Student: The target is a ricin B lectin domain-containing protein from an unclassified Peniophora, possibly just one domain of it. The site is mostly loops, with a short helical stretch and a little strand.

Target sequence: MLFSSLLALASAALVSATPTKRADNREWINLKAIYGYEGQDLCVGFPFPADSNYLGGAICETGNSKLSQLTTLIALYGVGKSGLLEIPKWGCPTSTGVSLVGASNIPIVKCNIDDKNQFWTIQNNGTVTNDATGTCLTLGKKAPGAPLTLNTCAGPQEPLATAQLFYYNDVSSY

Starting minibinder: RMSFIEALKEFLKENPNPTYLELYKFTDSYLEEASDEEVEDFPDNIEDIHEIIKENMKDYEAFIASFR

This is the structural model for those sequences.
Amino acid sequence: MLFSSLLALASAALVSATPTKRADNREWINLKAIYGYEGQDLCVGFPFPADSNYLGGAICETGNSKLSQLTTLIALYGVGKSGLLEIPKWGCPTSTGVSLVGASNIPIVKCNIDDKNQFWTIQNNGTVTNDATGTCLTLGKKAPGAPLTLNTCAGPQEPLATAQLFYYNDVSSY
Amino acid sequence: RMSFIEALKEFLKENPNPTYLELYKFTDSYLEEASDEEVEDFPDNIEDIHEIIKENMKDYEAFIASFR
């Protein structure tokens, strides 16, 4: 008399999605210097074909140039929110080992969400600051290929003021 | 189909002293004709690209100096 029935419970382990470089709702942008080069916009990006992996001035073209997309398309939060500045093909710029008097390039490295040296904020005044150092992105030479540097954020009367001003447009259709 | 590195070698053989903009335009043209797979395979190690440029460009030091 009597049979036992045992319901086998299927257990499913939900694996948390690992964060992606884009899971945090950063915007797709072009980050532009307030001055151009030979009638073209001058963007922050990877200055292909530069001799090392550093953040620099790069030509950004309107429309759908694939090289421009690979080099100047940036994931970053809009004004006032800190996050990784990501160039998907090349990685994330870092302040690690950077001279704060503009003597060294800003290397682009493997993105690491836990590394505060890779965190940047677009300020209301048009500067872009590094969170770890409190310094400003600076494009001193107004040419493609020229390295960006990190410098003390200039006041409006100081020589570097205009070299530290940027604006962005949203490129949501990428 | 030719990889970017192979195409770059051929370009430099025919154009051994290109300007920055000529290299940029060559690369842009390569990528515009490339498949999505070829764009994904586009090198992400600039040192590998510069090994090819250095070996095949007539005046590599002058080219590099134009950035500095």

Tutor: The structures are predicted, and every binding outcome is computed from their interfaces rather than measured.

Student: The first step is F42N. Binder Phe42 rests against target Phe48, and its backbone hydrogen-bonds to target Lys89. Is this mutation bad news for binding?

Tutor: Yes, predicted binding suffers badly. The variant cannot be placed reliably on the target. A small polar amide probably cannot replace the ring's hydrophobic contact. The starting design remains the parent sequence.

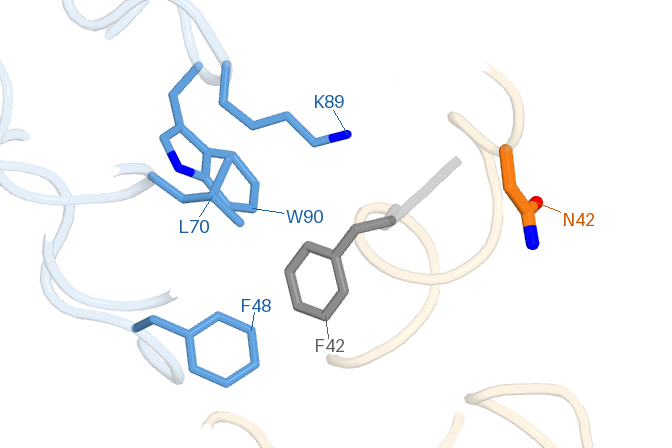
F42N overlaid on the parent's pose near target Phe48 and Lys89, with the old side chain gray, the new one orange and target residues blue. Throughout, dashed lines are the polar contacts of just the one model drawn; only those that persist from model to model count as bonds in the text.

Student: Binder Pro43 only grazes target Lys89 and Trp90. Compare P43Q with the parent sequence: which binds more tightly?

Tutor: The P43Q variant, by prediction, so it becomes the parent. Gln43 settles against both residues, plausibly because it reaches farther. Binder Tyr24 and Asp28 also gain hydrogen bonds to the target backbone, though some other contacts are lost.

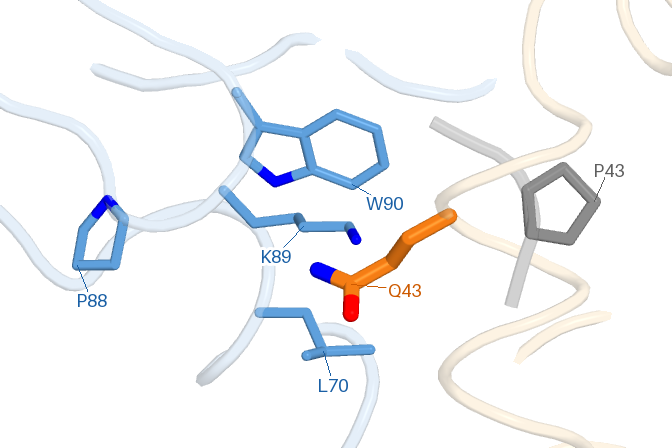
P43Q beside target Lys89 and Trp90.

Student: Next is L31A/E47K/F63L/F67L. Binder Leu31 contacts target Lys66 and Leu67, and Glu47 brushes target Asn53. Binder Phe63 meets target Pro49, and Phe67 covers target Ala50 and Gly145. Does this make a better or a worse binder?

Tutor: A much worse one in the prediction, so the parent stays. No dependable binding arrangement emerges. Shrinking three hydrophobic side chains may remove too much contact, but no single mutation can be blamed.

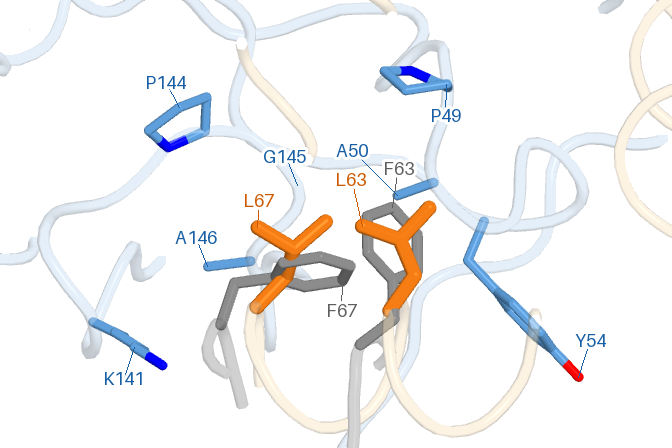
F67L and F63L near target Pro49, Ala50 and Gly145.

Student: In D28E/D44S/A65Q/F67V, binder Asp28 starts out hydrogen-bonded to target Ser65 and the Leu67 backbone. Binder Asp44 has no stable contact, Ala65 skims target Lys141, and Phe67 sits as before. Does binding suffer?

Tutor: No, predicted binding is about level, and the parent is kept. Glu28 retains the bond to target Ser65 but lies near the like-charged Glu61. Val67 touches target Gly145 and forms a backbone hydrogen bond with target Ala146. Gains and losses may cancel.

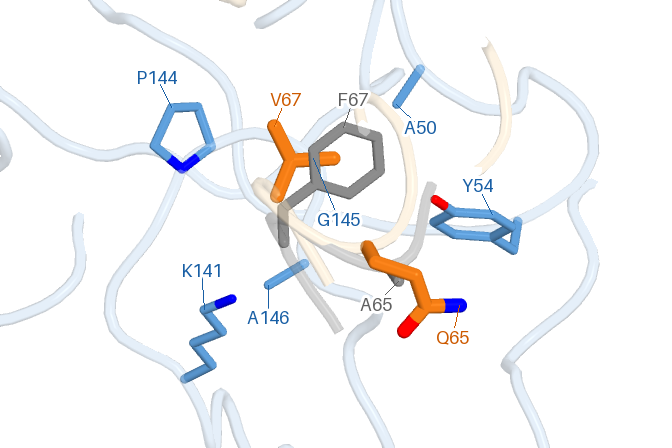
F67V and A65Q near target Lys141, Gly145 and Ala146.

Student: T27V/D44E/E47P/F67Y revisits three of those positions and changes binder Thr27, which lies against target Phe48 and Leu67. Which binds more tightly, variant or parent?

Tutor: The parent, by a wide predicted margin. Val27 keeps those contacts and Tyr67 hydrogen-bonds to the target Pro49 backbone, but binder Ile53 leaves target Phe48. Proline at 47 could distort the binder's third helix, though that effect is not isolated.

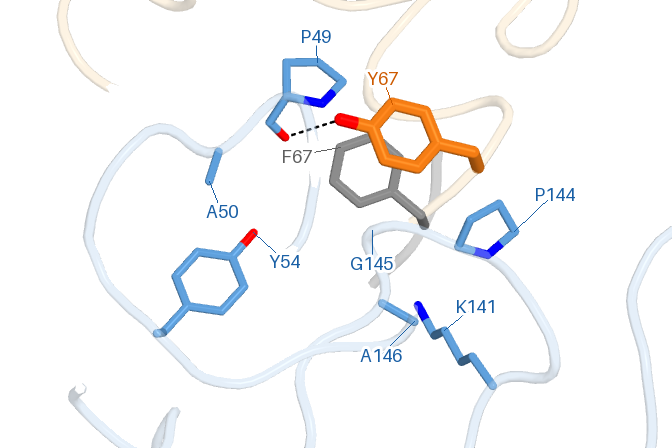
F67Y with target Pro49, Pro144 and Gly145.

Student: Now L23M/I49W/H50W/F67W. Besides Phe67, this replaces binder Leu23 on target Pro49, Ile49 on target Phe48, and His50 along target Phe48 and Ala50 through Ser52. A better or a worse binder?

Tutor: Far worse, as modelled, and it is dropped. Trp49 and Trp50 still touch that loop, and Trp67 meets target Pro144. However, Met23 hardly reaches target Pro49, and binder Ile46 loses target Phe48. Three bulky indoles may prevent a close fit.

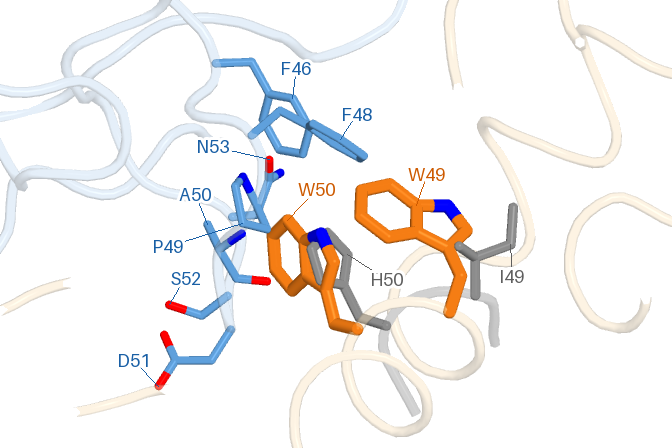
H50W and I49W beside target Phe48, Ala50, Asp51 and Ser52.

Student: Binder Glu32 hydrogen-bonds to the backbone of target Lys66. Is E32Y bad news?

Tutor: No, the prediction is neutral, and Glu32 stays. Tyr32 gives up the bond and only brushes target Asn64, while binder Tyr24 gains contact with target Ile59. The lost bond seems either minor or compensated.

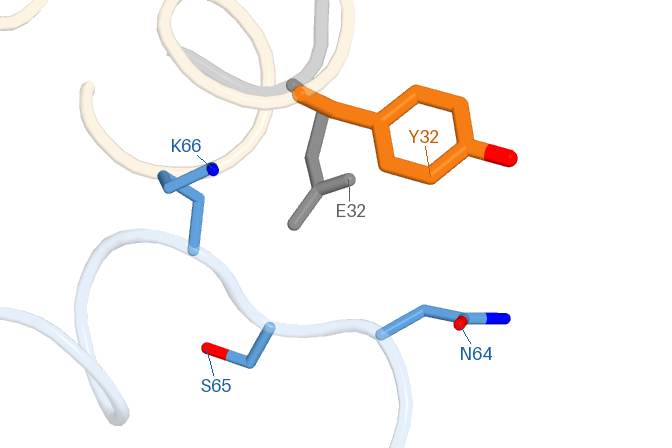
E32Y near target Asn64, Ser65 and Lys66.

Student: Binder Ile53 leans on target Phe48. Between I53V and the parent sequence, which holds the target more tightly?

Tutor: The parent is predicted to, and it is retained. Val53 touches target Pro49 instead, and binder Tyr20 also loses its packing against target Phe48. Isoleucine's extra carbon probably helps fill the space around that ring.

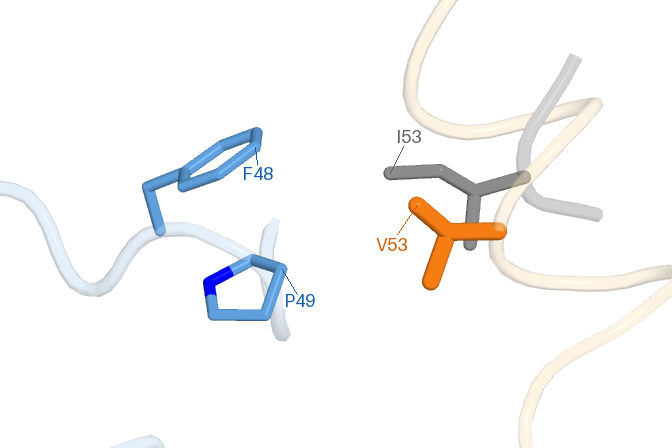
I53V with target Phe48 and Pro49.

Student: Binder Tyr24 contacts target Pro49 and Leu67 and hydrogen-bonds to the target Ser68 backbone. Does Y24W make the binder better or worse?

Tutor: Better, by prediction, and it joins the parent sequence. Trp24 loses the hydrogen bond but spreads across target Pro49, Ile59, Glu61, Leu67 and Ser68. Binder Tyr20 also gains a bond to the target Pro47 backbone. On this partly hydrophobic patch, a broader ring appears worth more than a hydroxyl.

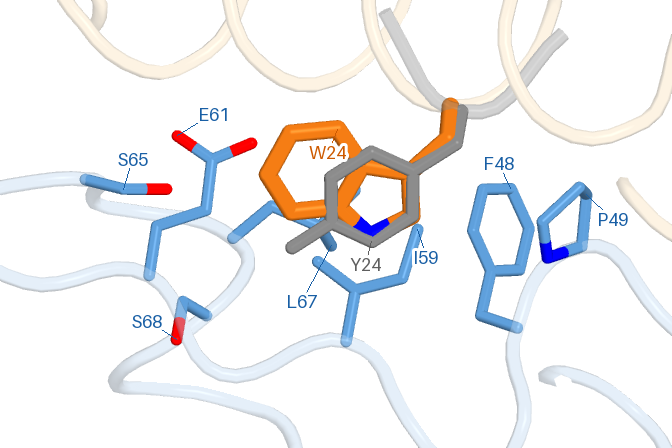
Y24W among target Pro49, Ile59, Glu61, Leu67 and Ser68.

Student: Take E32Q/Q43I/K58P/I64K. Binder Glu32 touches target Ser65 and bonds to the Lys66 backbone, while Gln43 lies on target Lys89 and Trp90. Binder Lys58 has no lasting contact, and Ile64 grazes target Asp51. Is this bad for binding?

Tutor: No, predicted binding rises, and all four are carried forward. Gln32 hydrogen-bonds to the backbones of target Asn64 and Lys66, Ile43 keeps the same partners, and Pro58 and Lys64 make no persistent contact. Binder Tyr20 adds a bond to the target Gly145 backbone. An amide donor at 32 and a hydrophobic group at 43 may both help, but the credit cannot be divided.

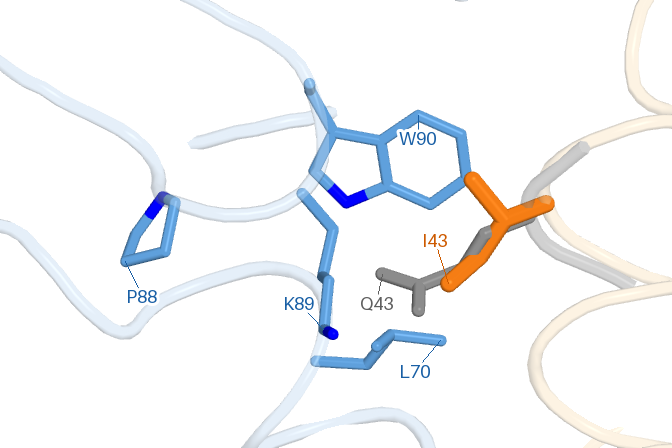
Q43I beside target Lys89 and Trp90.

Student: W24Y/Q32E/I43M/H50F alters the contacts just described at 24, 32 and 43, plus binder His50, which touches target Phe48 and Asp51 and hydrogen-bonds to target Ser52. Which binds more tightly, this or the parent?

Tutor: The parent, by a large computed margin. Tyr24 covers less of the target, and Glu32 loses target Asn64. Met43 adds target Leu70, while Phe50 lies broadly along the loop without hydrogen bonds. Reduced coverage and lost polar contacts could both contribute.

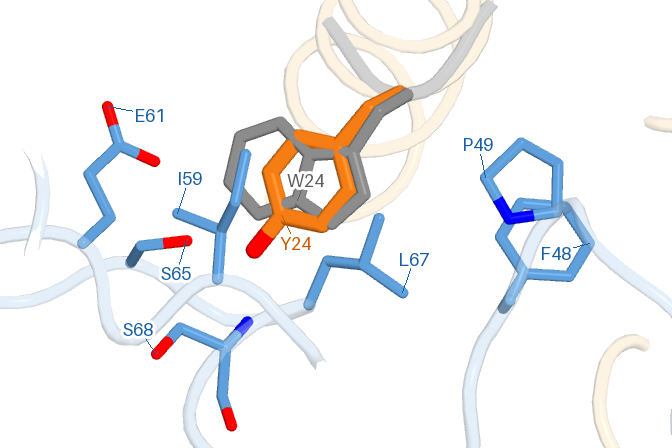
W24Y near target Pro49, Ile59 and Leu67.

Student: In E40N/F42D/F63M/F67W, binder Glu40 begins in a salt bridge with target Lys89, and Phe42 nestles against target Phe48, Leu67 and Trp90. Binder Phe63 and Phe67 still cover target Pro49, Ala50 and Gly145. Better or worse?

Tutor: Much worse in the prediction, so the parent stands. The salt bridge disappears, Asp42 and Met63 have no stable contact, and Trp67 only skims the surface. A charge in Phe42's hydrophobic niche is a likely cause, consistent with F42N, although the other mutations may matter too.

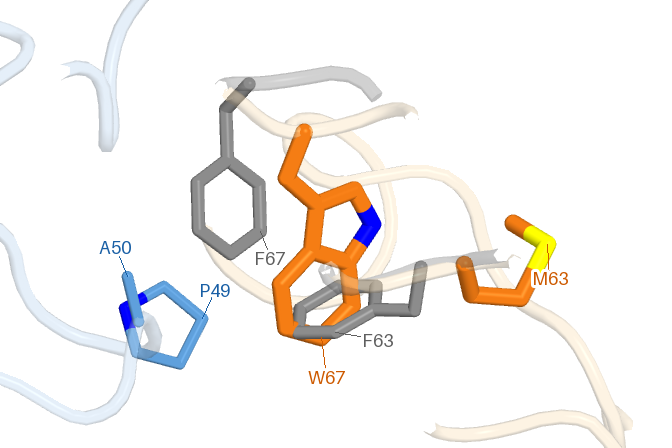
F67W and F63M near target Pro49 and Ala50, with the old binder overlaid on the new pose.

Student: The backbone of binder Arg68 hydrogen-bonds to target Lys141. Does R68V hurt binding?

Tutor: No, expected binding is about the same, and Arg68 stays. Val68 makes only glancing contact with target Lys141 and Pro147, suggesting that this terminal position contributes little.

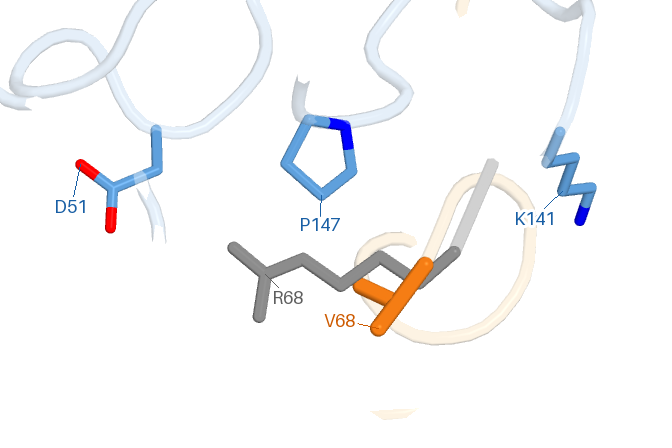
R68V with target Asp51, Lys141 and Pro147.

Student: K13E/W24Y/T27V/H50F changes binder Lys13, which has no steady partner on the target, along with Trp24, Thr27 and His50, which line target Phe48, Leu67 and their neighbors. Is variant or parent the tighter binder?

Tutor: The parent, according to the prediction. Glu13 stays off the interface and Val27 keeps its contacts. Tyr24 retreats to target Leu67 and Ser68, and Phe50 lacks the bonds to target Ser52. Those losses plausibly explain the decline.

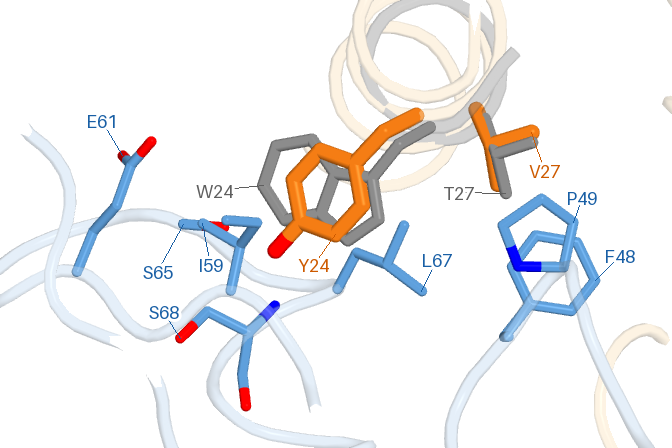
W24Y and T27V near target Phe48, Leu67 and Ser68.

Student: What about W24Y/I43R/H50F/A65S? Binder Trp24, Ile43 and His50 start with the same partners as before, and Ala65 brushes target Lys141. Does the binder get better or worse?

Tutor: Far worse, as computed, and it is set aside. Arg43 hydrogen-bonds to the target Pro88 backbone, binder Asp44 gains a salt bridge with target Lys89, and Ser65 has no firm contact. Tyr24 again covers less, and Phe50 makes no hydrogen bonds. Every variant pairing W24Y with H50F also loses binder Tyr20's bonds to target Pro47 and Gly145. The pair is suspect, but these steps cannot separate its members.

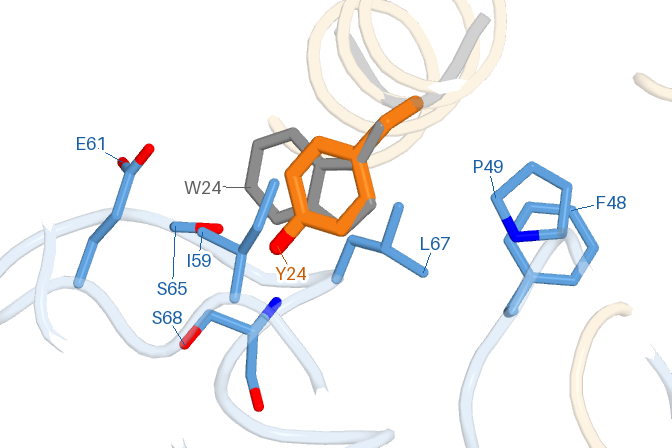
W24Y beside target Pro49, Ile59, Leu67 and Ser68.

Student: Consider L23F/D28S/S66A/F67M. Binder Leu23 touches target Pro49, and Asp28 hydrogen-bonds to target Ser65 and the Lys66 and Leu67 backbones. Binder Ser66 bonds through its backbone to target Lys141, and Phe67 covers target Ala50 and Gly145. Is it bad news?

Tutor: Yes, predicted binding falls sharply. Phe23, Ala66 and Met67 preserve their positions' contacts, but Ser28 merely touches target Leu67, and binder Tyr20 again loses bonds. Serine may be too short for aspartate's network, though extra bulk at 23 could also interfere.

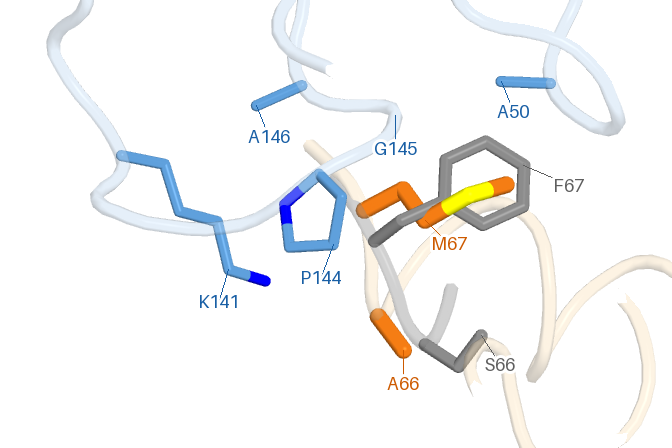
F67M and S66A near target Ala50, Lys141 and Gly145.

Student: Which design comes out best overall?

Tutor: The parent carrying Y24W/E32Q/P43I/K58P/I64K. It is predicted to bind far better than the start, with a confidently modelled interface.

Final sequence: RMSFIEALKEFLKENPNPTYLELWKFTDSYLQEASDEEVEDFIDNIEDIHEIIKENMPDYEAFKASFR

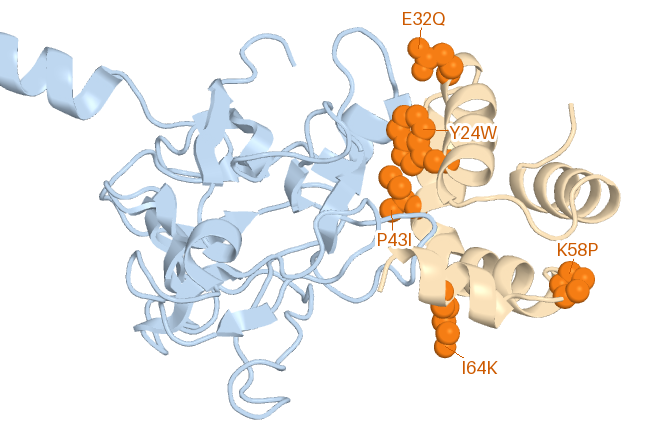
The final complex, with the target pale blue, the binder pale orange and side chains that differ from the start as orange spheres.

Student: So what does this target want from a binder?

Tutor: The predictions favor a close hydrophobic fit around target Phe48, Pro49 and Leu67. Single mutations support tryptophan at binder position 24, phenylalanine at 42 and isoleucine at 53. Binder Leu23, Thr27, Leu31, Ile46, Ile49 and Phe63 complete that surface, and position 43 does well with a side chain such as isoleucine or glutamine against target Lys89 and Trp90.

Around this core, they favor hydrogen bonds, largely to the target backbone, from binder Tyr20, Asp28, Gln32 and His50. That evidence is less direct: Tyr20 is never mutated, and position 32, like 68, tolerates a substitution. They disfavor small polar or charged residues at 42 and smaller side chains at 24 or 53. The combined mutations also caution against crowding in tryptophans, putting proline in the middle of the third helix, or stripping the hydrogen bonds from 28 and 50.